# Fitting a nanobody to an acyl carrier protein

The surface this nanobody covered, on an acyl carrier protein from Micromonosporaceae, consisted mainly of one face of a helix and the loop after it, with nonpolar side chains lying among charged ones. Nothing was measured in a laboratory: both the structures and the effects on binding were computed.

Target sequence: MSGQADRRAGTDIMARIHAVFDQRRPVGLDTNFFEAGLSSATLAEILTDLGQLGLTCTLIDLYRYPTVRQLTAATRPDSTPATSSPLPWLASG

Starting nanobody: DVQLQASGGGSVQAGGSLRLSCVASQNILDFLSMGWYRQVPGSQRERVALIGDRTIDYAGSVEGRFTISRDNAKNSIYLQMNNLKPEDSAVYYCRALDDNDYWGQGTQVTVSS

Residues are numbered sequentially along each chain, without an antibody numbering scheme.

At the start, the binder's Leu32, in the CDR1 loop, rested against target Met14, Ala15 and Leu29, while Leu97 in CDR3 met target His18 and Leu29. Binder Tyr37, Arg47 and Arg95 converged on target Asp22. Each variant was built from the best design so far, called the incumbent.

## L29E

When L29E was introduced into the starting design, predicted binding improved. Neither leucine nor glutamate at this CDR1 position kept a contact with the target, so the interface offered no direct explanation. The variant became the incumbent.

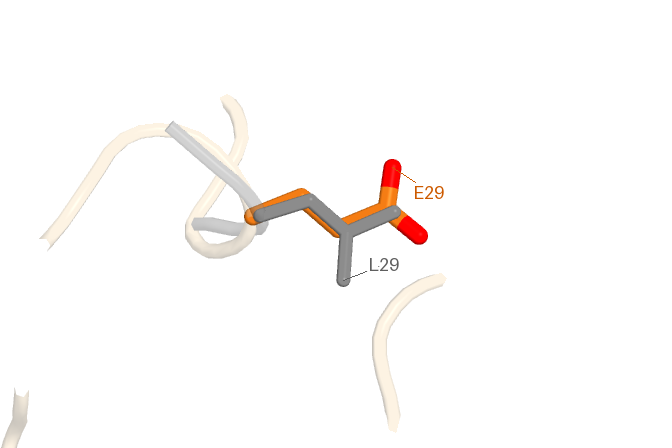
L29E, with the old side chain gray and the new one orange; target residues, blue in close-ups, are too distant to appear here. Dashes in these pictures mark polar contacts in a single prediction; a bond that most other predictions lack is treated as absent in the text.

## L50F

Compared with the incumbent, L50F was predicted to reduce affinity sharply. Both side chains at this CDR2 position touched target Ala19, but binder Arg47 lost its packing there, as did binder Leu32 against target Met14. The larger ring may have crowded the helix. Leucine stayed.

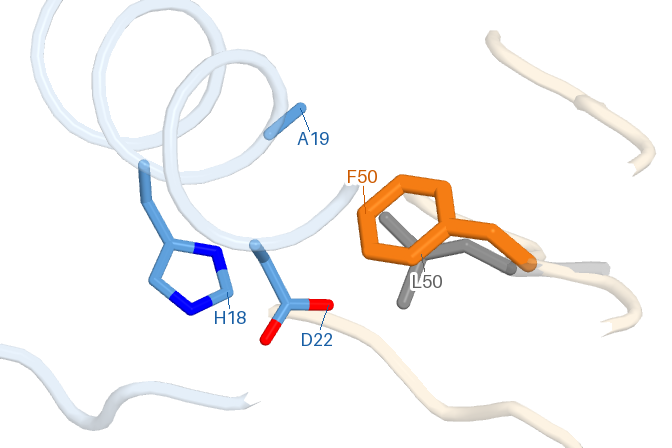
L50F beside target His18, Ala19 and Asp22.

## E29R

E29R retained roughly the incumbent's computed affinity. Arginine, like glutamate, formed no lasting target contact. Since opposite charges fared alike and leucine fared worse, this position may simply suit a polar residue. Glutamate was kept.

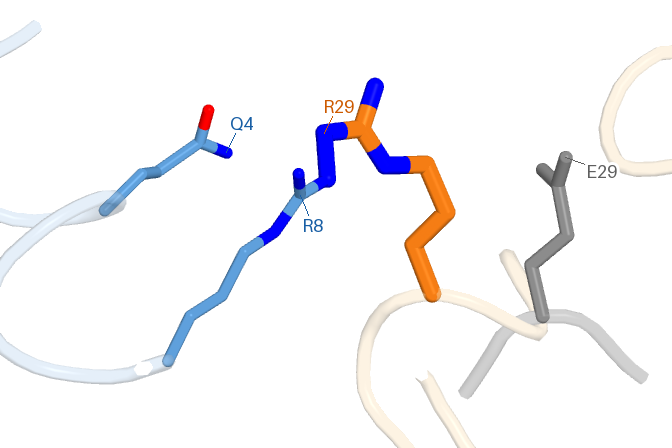
E29R with target Gln4 and Arg8.

## S33V, D99E and N100S

The modelled effect of S33V, D99E and N100S was a large loss of binding. In the incumbent, Ser33 in CDR1 had grazed target His18; in CDR3, Asp99 had formed a salt bridge with target Arg69, while Asn100 had no regular partner. The variant could not be placed reliably on the target and was discarded, with the cause unresolved.

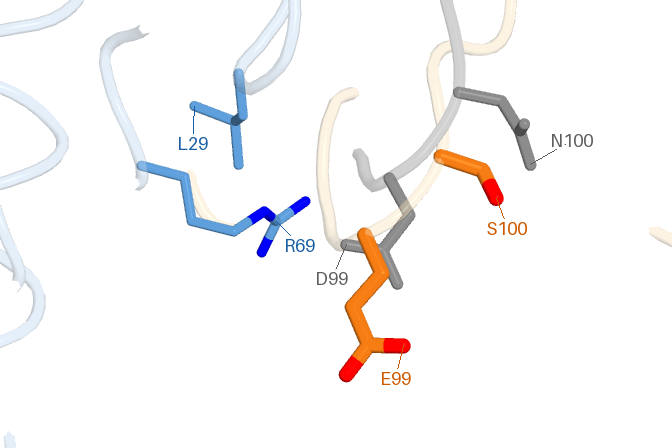
D99E and N100S with target Leu29 and Arg69.

## L32F and S33T

With L32F and S33T in CDR1, predicted binding declined steeply. The binder's Phe32 kept leucine's partners and added target Thr11 and His18, while Thr33 lost serine's faint touch on that histidine. Wider contact did not ensure a better design, and neither substitution could be blamed alone. The incumbent stood.

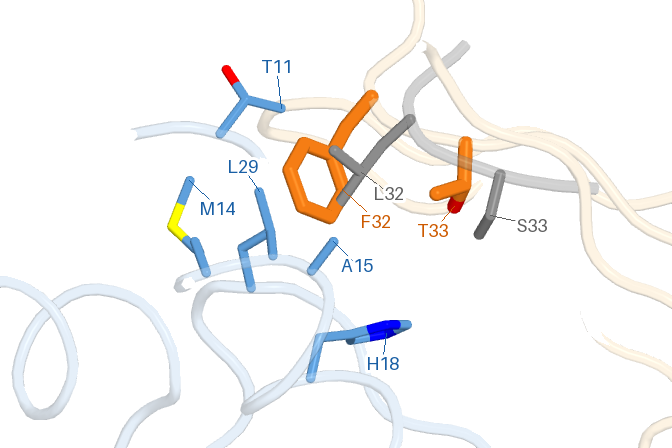
L32F and S33T among target Thr11, Met14, Ala15, His18 and Leu29.

## R95Y and D101S

R95Y with D101S, both in CDR3, was predicted to weaken affinity greatly. Binder Arg95 had made a salt bridge to target Asp22 and a hydrogen bond to the backbone of target Val27; binder Asp101 had only skimmed target Val27 and Gly28. Losing the positive charge plausibly mattered, but the modelled complex was too uncertain to tell. Neither was kept.

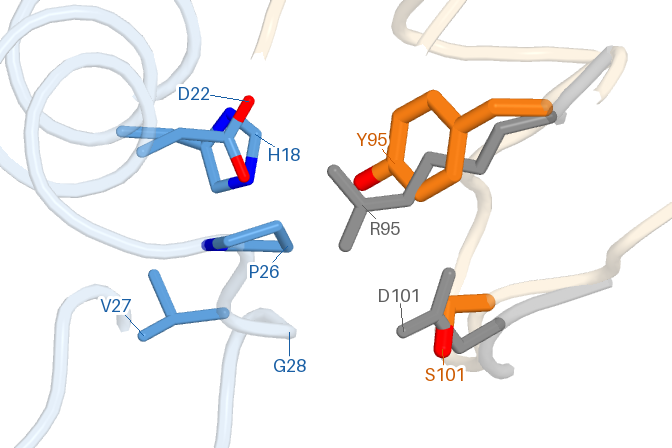
R95Y and D101S laid onto the earlier design's pose, near target Asp22, Val27 and Gly28.

## N27T, L32F and T55L

Computed affinity rose above the incumbent's with N27T, L32F and T55L. Binder Phe32 added target His18 to leucine's contacts. In CDR2, Leu55 settled against target Ala15, where threonine had only brushed target Arg16. Position 27 in CDR1 remained without a partner.

Better nonpolar coverage of the helix was a reasonable explanation, though no substitution was isolated. All three were carried forward, despite binder Asp99 now lying near the similarly charged target Asp30.

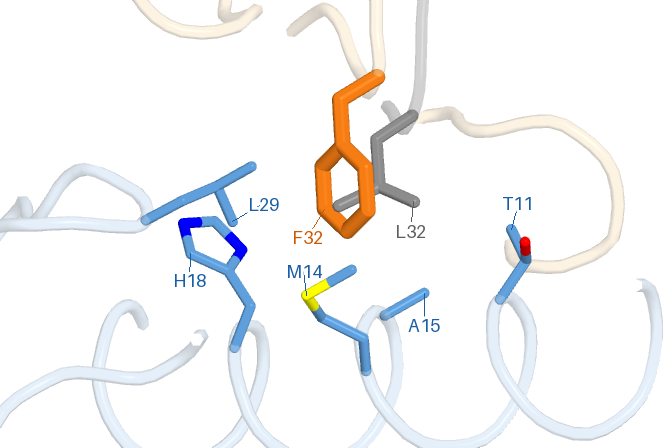
L32F with target Thr11, Met14, Ala15, His18 and Leu29.

## E29L and L55T

The effect of the reversions E29L and L55T was much weaker predicted binding. Binder position 29 still had no stable contact, and Thr55 touched target Asp12 as well as Ala15. Binder Arg47, however, lost its salt bridge to target Asp22 and its packing against that residue and Ala19. Glu29, Leu55 or both seemed to help the binder, and both stayed.

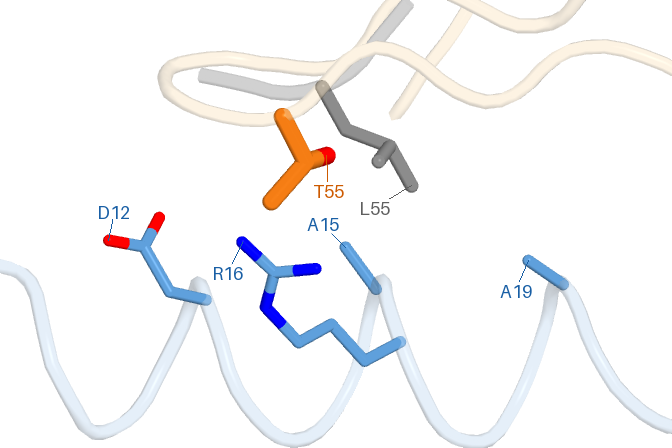
L55T near target Asp12, Ala15, Arg16 and Ala19.

## F32D, S33G and R54K

When F32D, S33G and R54K entered the incumbent, modelled binding fell heavily. Binder Phe32 had covered the patch around target Met14, with Ser33 at its edge, while Arg54 in CDR2 had paired with target Asp12 beside target Arg8. No trustworthy complex emerged, although a carboxylate would probably suit that largely nonpolar patch poorly. The variant was dropped.

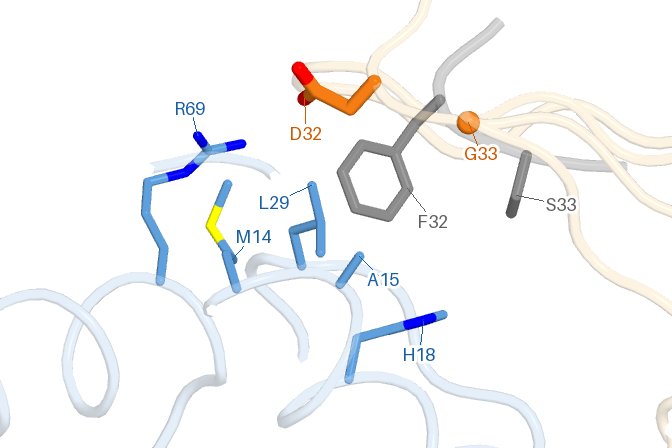
F32D and S33G with target Met14, Ala15, His18 and Leu29.

## R54S, L55F and R95H

Together, R54S, L55F and R95H were predicted to cut affinity severely. They replaced the binder arginines paired with target Asp12 and Asp22, and enlarged the side chain against target Ala15. Neither serine nor a mostly neutral histidine would be expected to maintain those salt bridges, but the variant's position was uncertain. The incumbent remained.

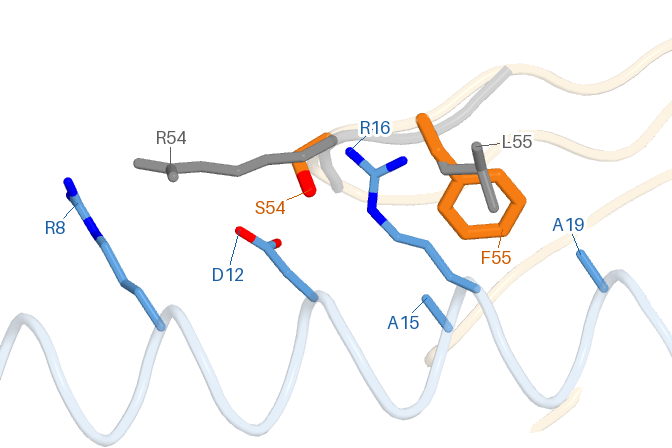
L55F and R54S superimposed on the earlier design's pose, near target Arg8, Asp12 and Ala15.

## F32Y and D99E

Expected affinity diminished with F32Y and D99E. Binder Tyr32 held target Met14 and Leu29 and reached Thr11, but gave up Ala15 and His18. Binder Glu99 kept the salt bridge to target Arg69 and added a backbone hydrogen bond. Among other shifts, binder Leu97 left target Gly28. Either the added hydroxyl or the longer acid may have disturbed the fit, and neither was adopted.

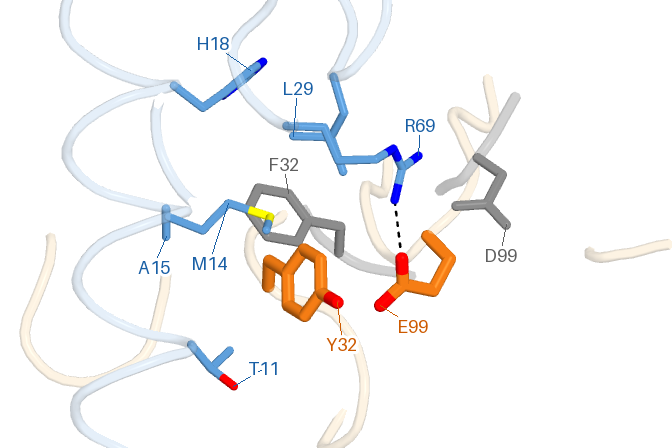
F32Y and D99E with target Thr11, Met14, Ala15, His18, Leu29 and Arg69.

## F32Y, R95Y and L97T

The computed effect of F32Y, R95Y and L97T was a major drop in binding. The substitutions altered the binder's ring on the helix, removed a charge facing target Asp22, and shortened the side chain covering target His18, Gly28 and Leu29. Any could have contributed, and there was no dependable structure to consult. None was retained.

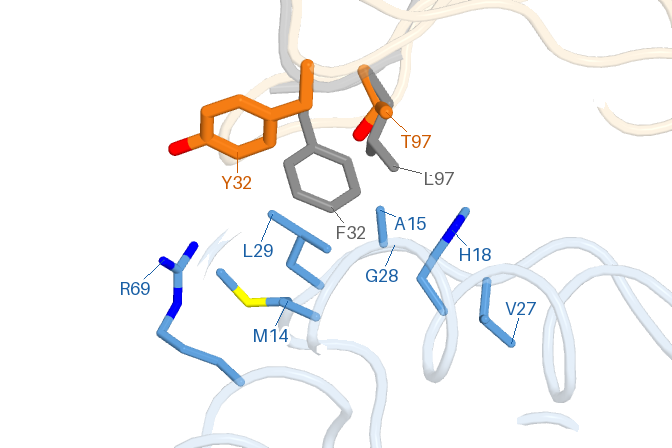
F32Y and L97T overlaid on the earlier design's pose, with target Met14, His18, Gly28 and Leu29.

## D99E and D101L

Once D99E and D101L were introduced into CDR3, predicted binding declined. Binder Glu99, like aspartate, paired with target Arg69 near target Asp30. Binder Leu101 turned a glancing contact with target Gly28 into packing against Val27 and Gly28. Meanwhile, binder Gln44 and Arg95 lost their hydrogen bonds to the target backbone, which perhaps outweighed that gain. The pair was set aside.

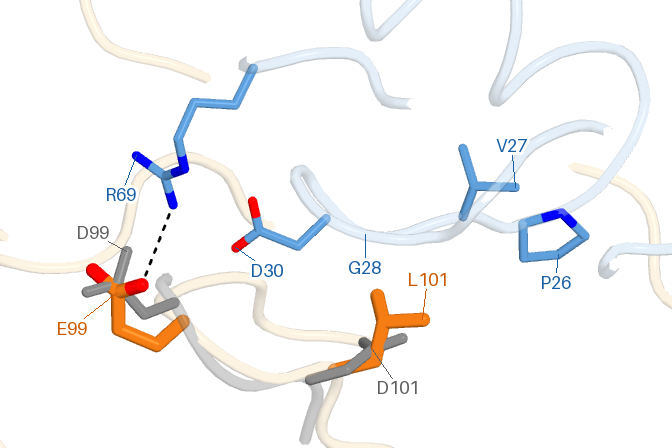
D99E and D101L beside target Val27, Gly28, Asp30 and Arg69.

## L50A and D57V

L50A with D57V, both in CDR2, was predicted to enhance affinity. Binder Ala50 gave up leucine's contact with target Ala19, while Val57 lightly touched that residue, where aspartate had had no partner. Binder Gln44 also gained packing against target Arg25. Less bulk or less charge near the helix might have helped, but the two were not separated. This variant became the incumbent.

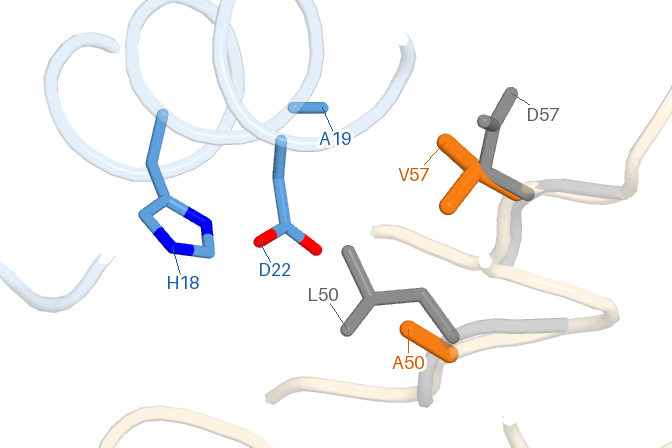
L50A and D57V with target His18, Ala19 and Asp22.

## F32I, R95K and D99E

Modelled affinity fell far below the incumbent's with F32I, R95K and D99E. The original binder residues had engaged the target's Met14 patch, Asp22 and Arg69, respectively. Each replacement preserved nonpolar character or charge, suggesting that shape and reach mattered too, although no reliable arrangement was found. The incumbent was unchanged.

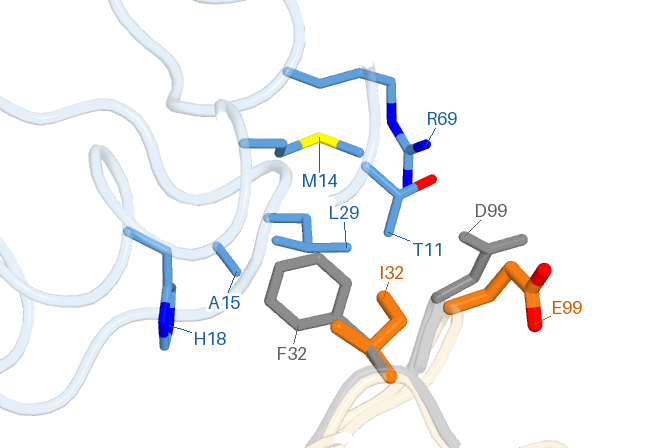
F32I and D99E placed on the earlier design's pose, near target Met14, His18, Leu29 and Arg69.

## D53N, L97S and D98H

The predicted effect of D53N, L97S and D98H was greatly reduced binding. Asp53 in CDR2 had formed a salt bridge with target Arg8; in CDR3, Leu97 had covered target His18, Gly28 and Leu29, and Asp98 had grazed the last of these. Losing a charge pair and nonpolar cover could both have been costly, but the geometry remained unresolved. The variant was discarded.

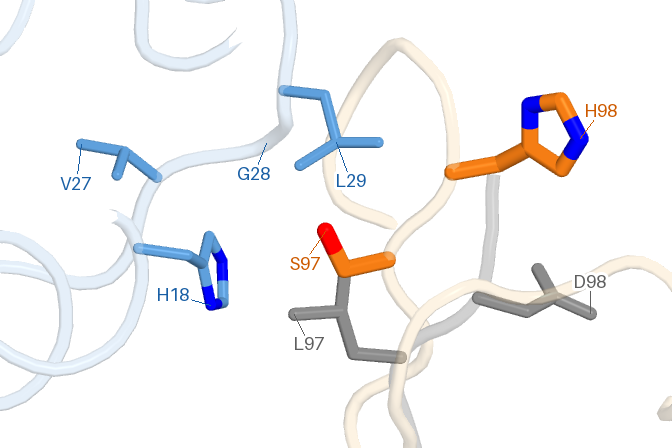
L97S and D98H with target His18, Val27, Gly28 and Leu29.

## R54G

When R54G was introduced, computed binding held about steady. In this incumbent, Arg54 only brushed target Asp12, and glycine made no persistent contact, so there was apparently little to lose. Binder Asp53 came near the like charge of target Asp12 without an evident net cost. Arginine stayed.

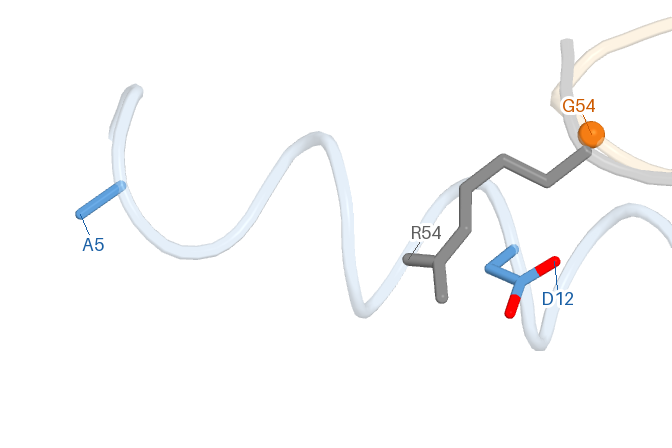
R54G near target Ala5 and Asp12.

## F32S, D53K and R95K

F32S, D53K and R95K were predicted to lower affinity drastically. They removed the binder's ring from the helix, reversed the charge facing target Arg8, and shortened a partner of target Asp22. Each was a plausible liability, though the variant could not be positioned with confidence. None was carried forward.

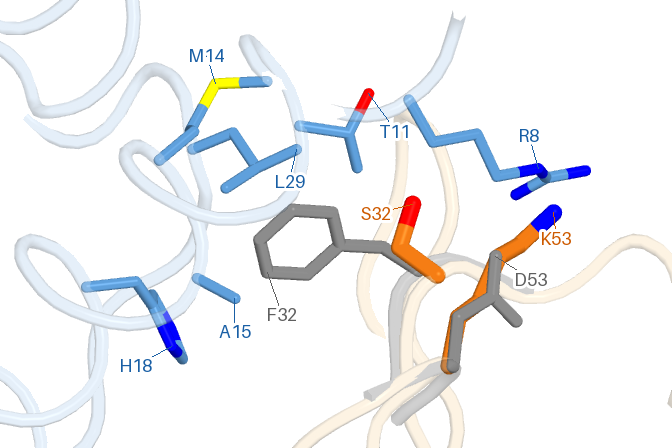
F32S and D53K mapped onto the earlier design's pose, with target Arg8, Met14, His18 and Leu29.

## R54K

R54K left expected affinity about level with the incumbent's. A marginal contact with target Asp12 gave way to an equally faint one with target Arg8, again suggesting a tolerant position. The incumbent was kept.

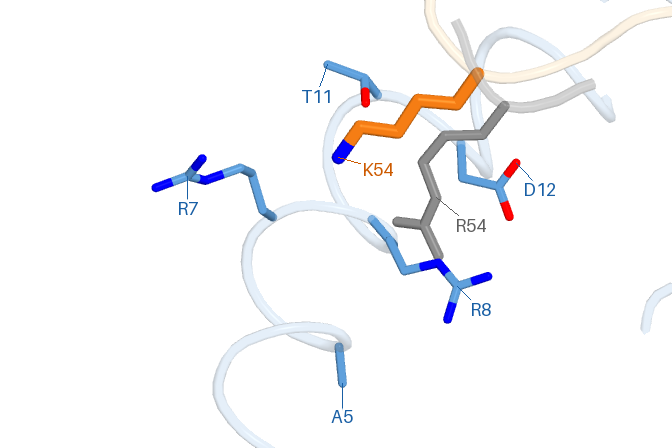
R54K with target Ala5, Arg7, Arg8, Thr11 and Asp12.

## The design with N27T, L29E, L32F, L50A, T55L and D57V

The best design overall carried these six substitutions. It was predicted to bind far better than the starting nanobody, and its interface was modelled with confidence.

Final sequence: DVQLQASGGGSVQAGGSLRLSCVASQTIEDFFSMGWYRQVPGSQRERVAAIGDRLIVYAGSVEGRFTISRDNAKNSIYLQMNNLKPEDSAVYYCRALDDNDYWGQGTQVTVSS

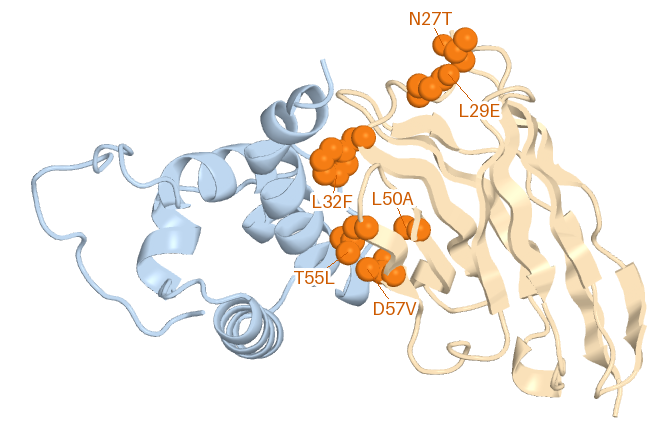
The whole final complex, with the target pale blue, the binder pale orange and side chains that differ from the start as orange spheres.

## What this target wants from a binder

The predictions favored nonpolar cover over the helix and adjoining loop. Binder Phe32 spanned target Thr11, Met14, Ala15, His18 and Leu29; binder Leu97 covered target His18, Gly28 and Leu29; and binder Leu55 lay against target Ala15 and Arg16. Phe32 appeared in both improved and weakened variants, so its company seemed to matter.

The favored designs also kept a polar network around target Asp22, with salt bridges from binder Arg47 and Arg95 and a hydrogen bond from binder Tyr37. Aspartates at binder positions 53 and 99 met target Arg8 and Arg69. In the framework, Gln44 hydrogen-bonded to target Arg24 and Arg25, and Trp103 rested on target Pro26, though these framework residues were never varied.

The predictions leaned toward a charged residue of either sign at binder position 29 and alanine at 50 paired with valine at 57, while position 54 tolerated glycine or lysine. They argued against a bulky phenylalanine at 50. Every variant that replaced binder Arg95, put a small polar residue at 97 or lengthened Asp99 also fared worse. Those changes always came with others, so they are best avoided as suspects whose individual costs remain unknown.